An arginine on a loop beside an exposed tryptophan is the most distinctive feature of this site on a single-stranded DNA-binding protein from the Terrabacteria group. The binder is a nanobody, and both chains are numbered sequentially, not by an antibody scheme. Every structure and binding outcome here is a computer prediction, with no experiment behind it.

Target: MSVNRVVLVGRLTRDPEMRYTPSGVPVTQFGLAVNRFTRNEQGDYDVDFFNIVVWRKTAEFVSQYAKKGRLIAVDGRLQTRSWIDQTSGQKRSVVEIVGENVQLLDRRPDEADVQGAEPAEVPVSVVSTEAMADLPPTHEDVDPYEEDPFAEE

Starting nanobody: QVQLVESGGGLVQAGGSLRLSCAASGRTFRIYTMGWFRQAQGKEREFVATIFVEDGDTYYTNSVKGRFTISRDDATNTVYLQMNSLKPEDTAIYYCAASVLNDEEMPDYENVTIYWGQGTQVTVSS

Predicted structure:
């Protein structure tokens, strides 16, 4: 018996794309940008990028409701995936974050204006739009496996 | 291994219904999903519906949601596809599929073996 839990809060680096495996299982992968608490010498937050894999109903939820820049919480586990590289013959492995629960933490800006008078909540994301602009947009097109932060550091 | 036998295909008018069946035999205790795929003339095989053996969860491609229902009888290892409100676009060869995880100790939906039936023709006339 062991413990394997990961909890992350961050912003999607791109719109998620759902696909089906050859056996018909839904899967969605997306990048998650997570600011560190510390600022560098230029005053900018350092950012970690994680690749998240979600399956089945969670994959459908994420592909349908989570868009680039949305703030989300991911609760899941780490999983190693290994294979033999057919070109080199060497064993390769990657650590994946398998999301089990995903929660949208910000409200889309247009949801507060639907009825005009009766929003259930004040949309905090409107106030924090400039904070969302601090996310590094160029990292959204990068393959998270190729930019493993632990391999660089 | 696993063998799959489909039945229930045929010709039906648009708006009609058909029920496909697929009986699995062999080492069926290893099956984790069963499902249906289809291939129209000149197109690649596409996902239609799947059902998980363990918990009965189902998934459908968008074009069939609300019209098709997948179900499974645990006692007979038979999966069904109830197809209602059929459209000419549903015309295809329908294939039953059963998936087995290659590694039972470290399950991975990307590391699977898929067994296929022979296919059954469904033709929807206008």
């Amino acid at each position: 018996m062991s413990v394997n839990r990961v909890v992350l809060v961050g912003r999607l680096t791109r719109d998620p794309e759902m696909r089906y495996t050859p056996s018909g299982v839904p899967v969605t992968q997306f990048g998650l940008a997570v600011n560190r608490f510390t600022r560098n010498e230029q005053g900018d937050y350092d950012v970690d990028f994680f690749n998240i894999v979600v399956w089945r109903k969670t994959a459908e939820f994420v592909s349908q409701y989570a868009k680039k820049g949305r703030l989300i919480a991911v609760d899941g586990r780490l999983q190693t995936r290994s294979w033999i590289d057919q070109t080199s013959g060497q064993k390769r492995s990657v650590v994946e974050i398998v999301g089990e629960n995903v929660q949208l933490l910000d409200r889309r800006p247009d949801e507060a204006d639907v009825q005009g008078a009766e929003p259930a909540e004040v949309p905090v994301s409107v106030v924090s739009t400039e904070a969302m602009a601090d996310l590094p947009p160029t990292h959204e097109d990068v393959d998270p496996y190729e930019e493993d932060p632990f391999a660089e550091e | 291994q696993v063998q799959l036998v489909e039945s229930g295909g045929g010709l039906v008018q648009a708006g009609g219904s058909l029920r496909l069946s697929c009986a699995a035999s062999g080492r069926t205790f290893r099956i984790y999903t069963m499902g249906w795929f289809r291939q129209a003339q000149g197109k690649e095989r596409e996902f239609v519906a799947t059902i998980f053996v363990e918990d009965g969860d189902t998934y459908y491609t968008n074009s069939v949601k609300g019209r098709f229902t997948i179900s499974r009888d645990d006692a007979t290892n038979t999966v069904y596809l109830q197809m209602n409100s059929l459209k000419p676009e549903d015309t295809a060869i329908y294939y039953c599929a059963a998936s087995v995880l290659n590694d039972e100790e470290m399950p991975d939906y990307e590391n699977v073996t898929i067994y296929w039936g022979q296919g059954t023709q469904v033709t929807v006339s206008s």

That arginine is the target's Arg56, next to Trp55. At the start, the binder's Asp55 and Asp57 form salt bridges with it, while Phe52, Tyr59 and Tyr109 lie against it. Nearby, the target's Pro22–Ser23–Gly24 turn meets the binder's Phe37, Phe47, Thr50 and Ile114. Each round makes replacements in the parent, meaning the best design so far.

## Round 1: T33A

T33A in CDR1 is predicted to weaken binding. Thr33 only grazes the target's Ser23 and Val25, but alanine keeps no steady contact, and the binder's Thr50 also comes away from Gly24. The threonine may help seat the turn. The parent stays.

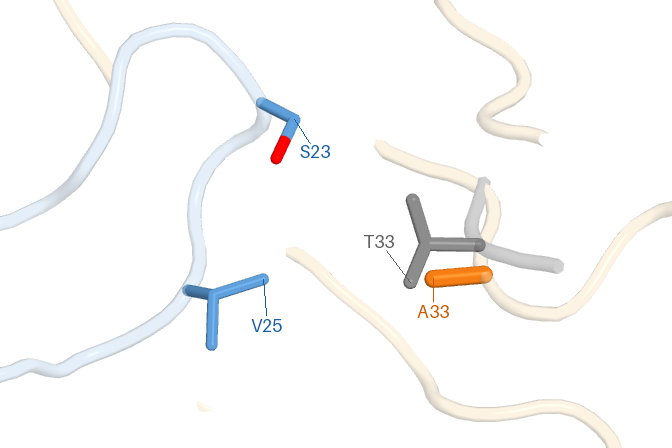
T33A near Ser23 and Val25, with the old side chain gray, the new one orange and target residues blue. Only one of the repeated predictions is pictured each time, with dashes for its possible hydrogen bonds; the discussion ignores those that don't recur across predictions.

## Round 2: D55E

D55E in CDR2 gives a better predicted binder and becomes the parent. Glutamate keeps the salt bridge to the target's Arg56, with a side chain one carbon longer. The hydrogen bond to Arg56 passes from the binder's Tyr59 to Tyr109, and Glu110 loses its salt bridge to the target's Arg19. The extra reach may let Arg56 settle more comfortably among its partners.

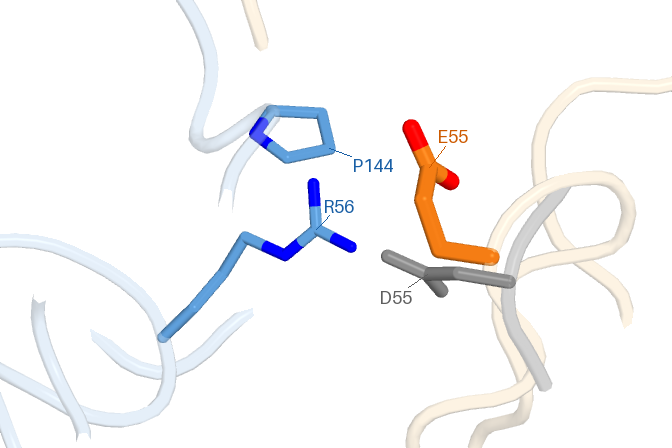
D55E with the target's Arg56 and Pro144.

## Round 3: D57E and Y109D

With D57E in CDR2 and Y109D in CDR3, the design is expected to be a much weaker binder. Glu57 still pairs with the target's Arg56 and adds a salt bridge to Lys57. Asp109, however, merely brushes Ser23, where the tyrosine covered Val25, Trp55 and Arg56. The binder shifts, trading Phe37's contact with Ser23 and Thr50's hydrogen bond to Gly24 for new hydrogen bonds from CDR1. Either replacement could be responsible, and neither is kept.

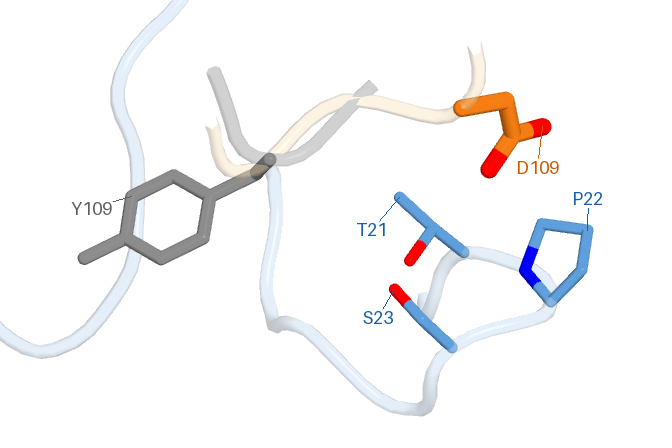
Y109D with the target's Thr21, Pro22 and Ser23.

## Round 4: E104R and I114Y

The CDR3 pair E104R and I114Y is predicted to bind far worse, and the model cannot place the binder reliably. Glu104 has no steady target contact in the parent, whereas Ile114 rests against the target's Pro22 and Ser23. Tyrosine may be too bulky there, though the charge reversal could also disturb CDR3. Both are dropped.

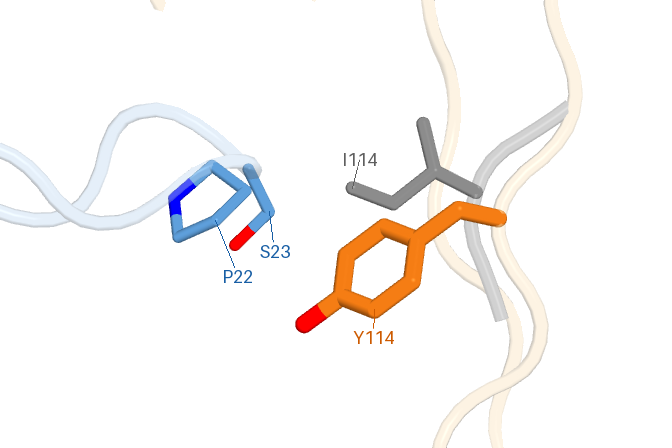
I114Y laid onto the parent's pose, beside the target's Pro22 and Ser23.

## Round 5: E55D and T113Y

Combining E55D with T113Y in CDR3 makes the design far less likely to bind, by the model. Its placement becomes uncertain, and the parent stands. Asp55 already pairs with the target's Arg56 in the starting design, so suspicion falls mainly on Tyr113. Since Thr113 makes no steady target contact, the contacts don't explain the loss.

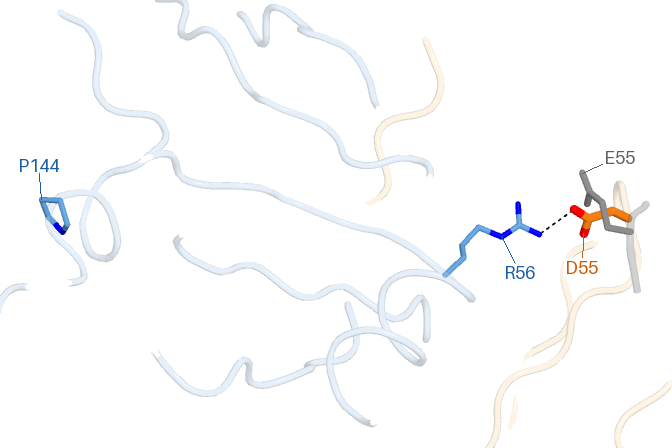
E55D with the target's Arg56 and Pro144.

## Round 6: D57N and S99R

D57N together with S99R in CDR3 yields a much poorer predicted binder, with no dependable binding mode. Asparagine removes the charge that Asp57 offers the target's Arg56. Arginine puts a long, charged side chain where little Ser99 skims the target's Ser23. Lost attraction and crowding are both plausible, and the pair is discarded.

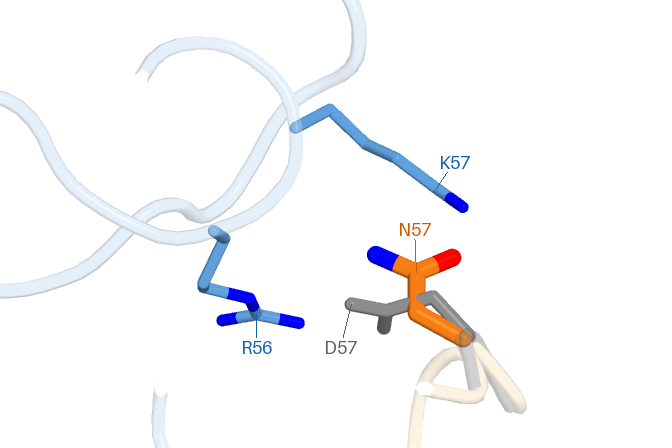
D57N laid onto the parent's pose, near the target's Arg56 and Lys57.

## Round 7: E110R

E110R in CDR3 leaves predicted binding about the same. Glu110 lies against the target's Trp55 and pairs with Arg81. In a shifted pose, arginine keeps the Trp55 contact, reaches Pro149 and pairs with Glu96 instead, but sits near the like charge of Arg81. This patch offers a partner for either charge, which may be why the trade comes out even. The parent is unchanged.

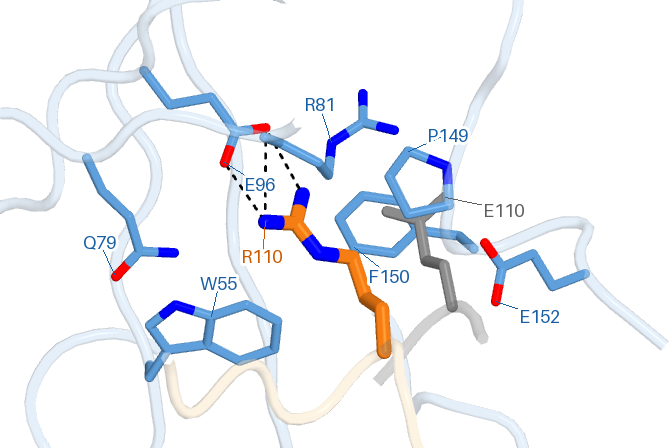
E110R among target residues including Trp55, Arg81, Glu96 and Pro149.

## Round 8: I114V

The model predicts that I114V binds worse, so isoleucine stays. Ile114 touches both Pro22 and Ser23 of the target, while valine, one carbon smaller, reaches only Ser23. The missing nonpolar contact with the proline ring is the likely cost.

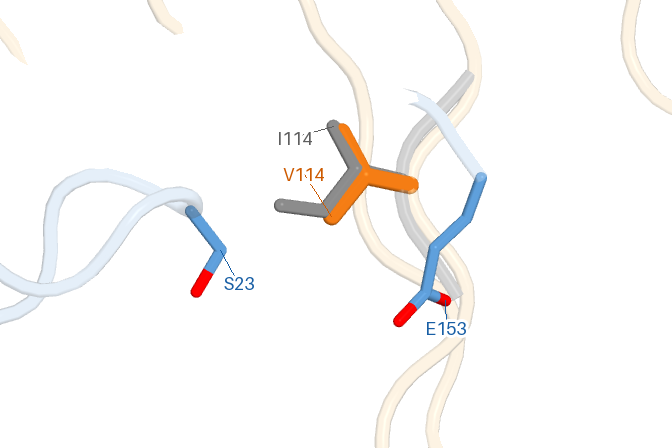
I114V with the target's Ser23 and Glu153.

## Round 9: P107N and Y109F

P107N and Y109F, both in CDR3, are together predicted to weaken binding and are set aside. Without the hydroxyl, Phe109 cannot hydrogen bond to the target's Arg56, and of the tyrosine's contacts it retains only Trp55. The pose moves, and the binder's Glu110 leaves Trp55. Asn107 gains a faint contact with Gln79, but losing proline may loosen the loop, so the hydroxyl cannot take all the blame.

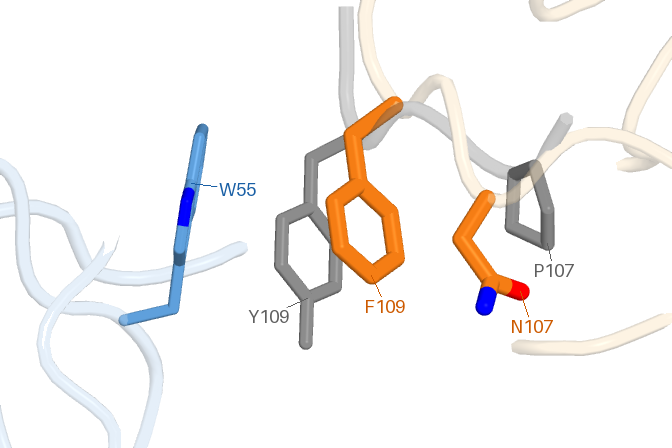
Y109F and P107N, with the target's Trp55.

## Round 10: F52V and Y59D

Making F52V and Y59D in CDR2 leaves a far poorer predicted binder, whose position the model cannot settle. In the parent, Phe52 covers the target's Val25 and Arg56. Tyr59 spans Pro26, Arg56, Lys57 and Glu60, and hydrogen bonds to the Lys57 backbone. Both replacements remove aromatic surface, and aspartate might also repel Glu60. Neither carries forward.

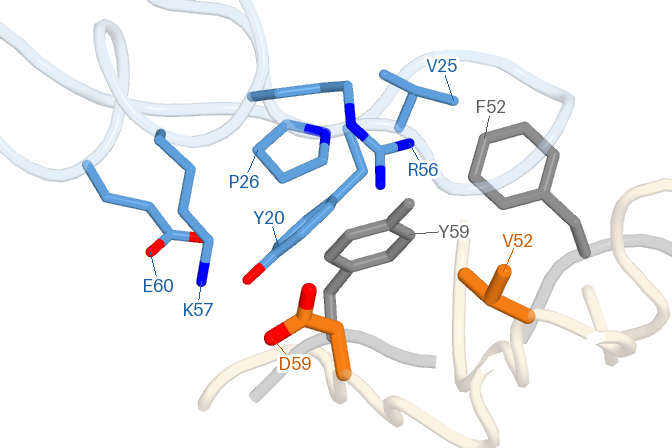
Y59D and F52V, with target residues including Val25, Pro26, Arg56, Lys57 and Glu60.

## Round 11: D57E

D57E on its own is predicted to bind much worse, so Asp57 remains. Glutamate keeps the salt bridge to the target's Arg56 and leans on Lys57, but the binder shifts. As in round 3, Phe37 leaves Ser23 and Thr50 loses its hydrogen bond to the Gly24 backbone, while Thr33 gains one to the Ser23 backbone. The longer side chain seems to push the binder out of register with the turn. That alone could account for round 3, leaving the cost of Y109D unknown.

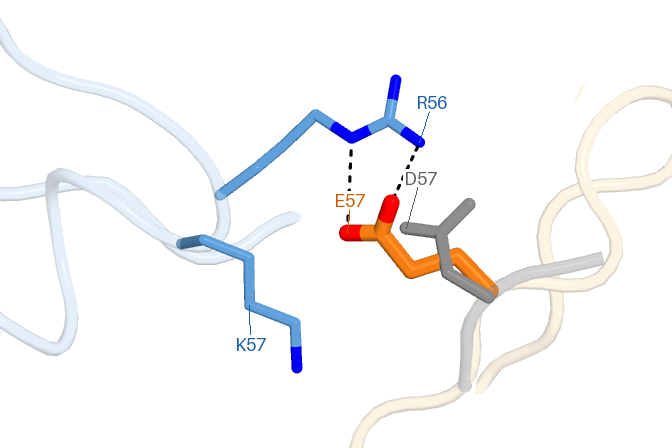
D57E with the target's Arg56 and Lys57.

## Round 12: S99A and E110R

S99A plus E110R is expected to be a stronger binder, and both enter the parent. Ala99, like serine, just brushes the target's Ser23. The pose shifts, and Arg110 again lies against Trp55 and pairs with Glu96, close to Arg81. Because E110R alone made little difference, the gain probably comes from alanine or from the combination. The contacts don't show how.

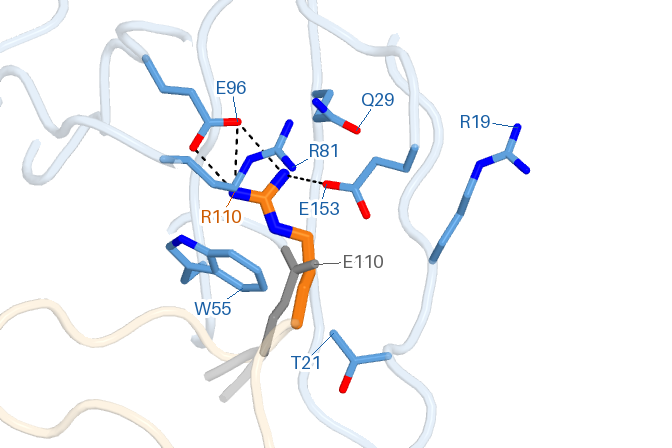
E110R among target residues including Trp55, Arg81 and Glu96.

## Round 13: T33Q and D108S

With T33Q and D108S, the model finds binding much less likely and offers no trustworthy placement. In the parent, Asp108 of CDR3 sits near the target's Glu96, so serine might have relieved a repulsion. Glutamine may crowd the target's Ser23 and Val25, which Thr33 touches lightly, or Asp108 may support its own loop. The two effects cannot be separated, and the parent is retained.

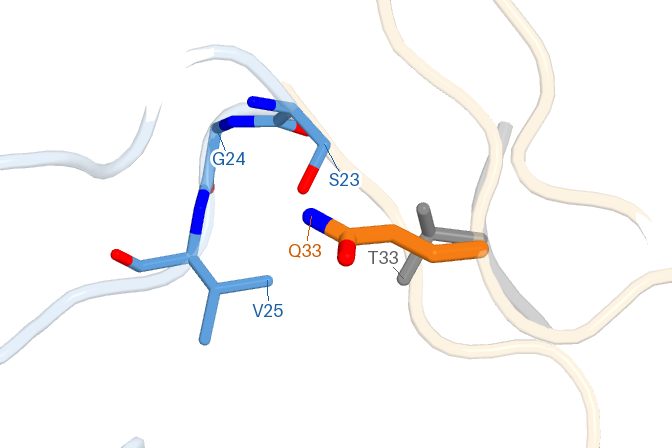
T33Q laid onto the parent's pose, beside the target's Ser23, Gly24 and Val25.

## Round 14: Y32K and V112T

Y32K in CDR1 and V112T in CDR3 are jointly predicted to strengthen binding, giving a new parent. Tyr32's hydrogen bond to the target's Ser23 disappears, and Lys32 sits near the like charge of Arg56. Thr112 skims Ser23 much as valine does. These contacts don't explain the improvement, and neither replacement can be credited alone.

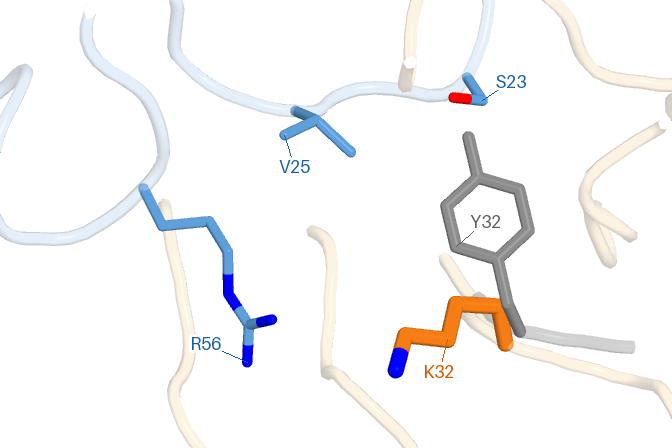
Y32K with the target's Ser23, Val25 and Arg56.

## Round 15: T50P

T50P in CDR2 is a poorer predicted binder and is not kept. Thr50 hydrogen bonds to the backbone of the target's Ser23 and Gly24. Proline still touches Gly24 but has no hydrogen bond donor. Although the binder's Phe47 gains contact with Ser23, Ile114 leaves the turn and Tyr60 loses its backbone hydrogen bond to the target's Tyr20. Threonine appears to anchor this side of the interface.

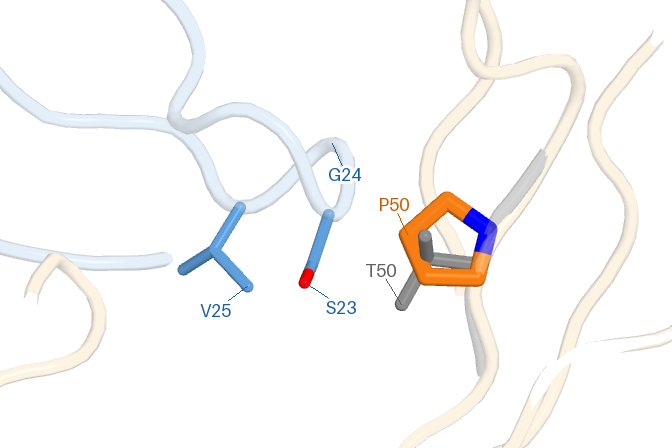
T50P with the target's Ser23, Gly24 and Val25.

## Round 16: F52A

F52A is expected to be a far weaker binder, and the model no longer docks it convincingly. Alanine cannot replace the ring that lies across the target's Val25 and Arg56. This suggests that losing Phe52 could also have been enough in round 10. The parent stays.

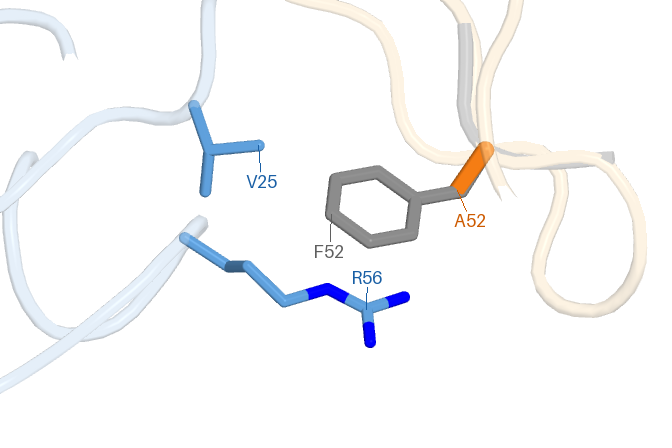
F52A laid onto the parent's pose, near the target's Val25 and Arg56.

## What the predictions favor

The best design comes from round 14 and carries Y32K, D55E, S99A, E110R and V112T. It is predicted to bind far better than the start, with a confidently modelled interface.

Final nanobody: QVQLVESGGGLVQAGGSLRLSCAASGRTFRIKTMGWFRQAQGKEREFVATIFVEEGDTYYTNSVKGRFTISRDDATNTVYLQMNSLKPEDTAIYYCAAAVLNDEEMPDYRNTTIYWGQGTQVTVSS

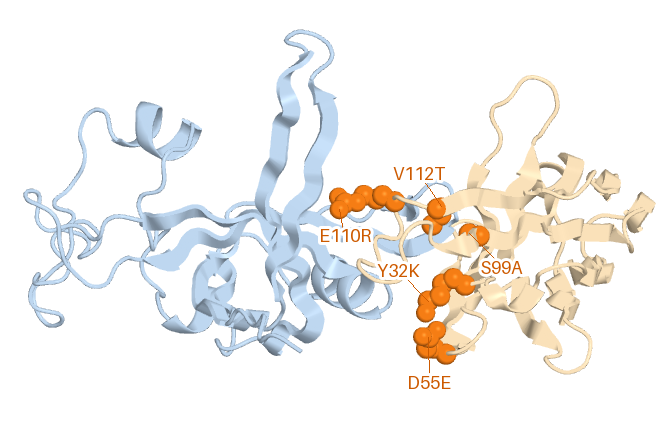
The final complex, with the target pale blue, the binder pale orange and side chains that differ from the start as orange spheres.

Around the target's Arg56, the predictions favor acids of the right length framed by aromatic rings. On the binder, that means glutamate at 55, aspartate at 57 and phenylalanine at 52. Tyr59 and Tyr109 make broad contacts and look worth keeping, though they are only replaced alongside other residues.

At the target's Pro22–Gly24 turn, they favor a close fit from the binder's Thr33, hydrogen-bonding Thr50 and nonpolar Ile114, alongside the untested Phe37 and Phe47. Binder position 110 accepts either glutamate or arginine against the target's Trp55, with arginine appearing in the best design together with Ala99.

The clearest things to avoid are lengthening Asp57, removing the Phe52 ring, putting proline at 50, and trimming Thr33 or Ile114. Larger side chains at 33, 99, 113 and 114 are also suspect, although that evidence comes only from paired replacements.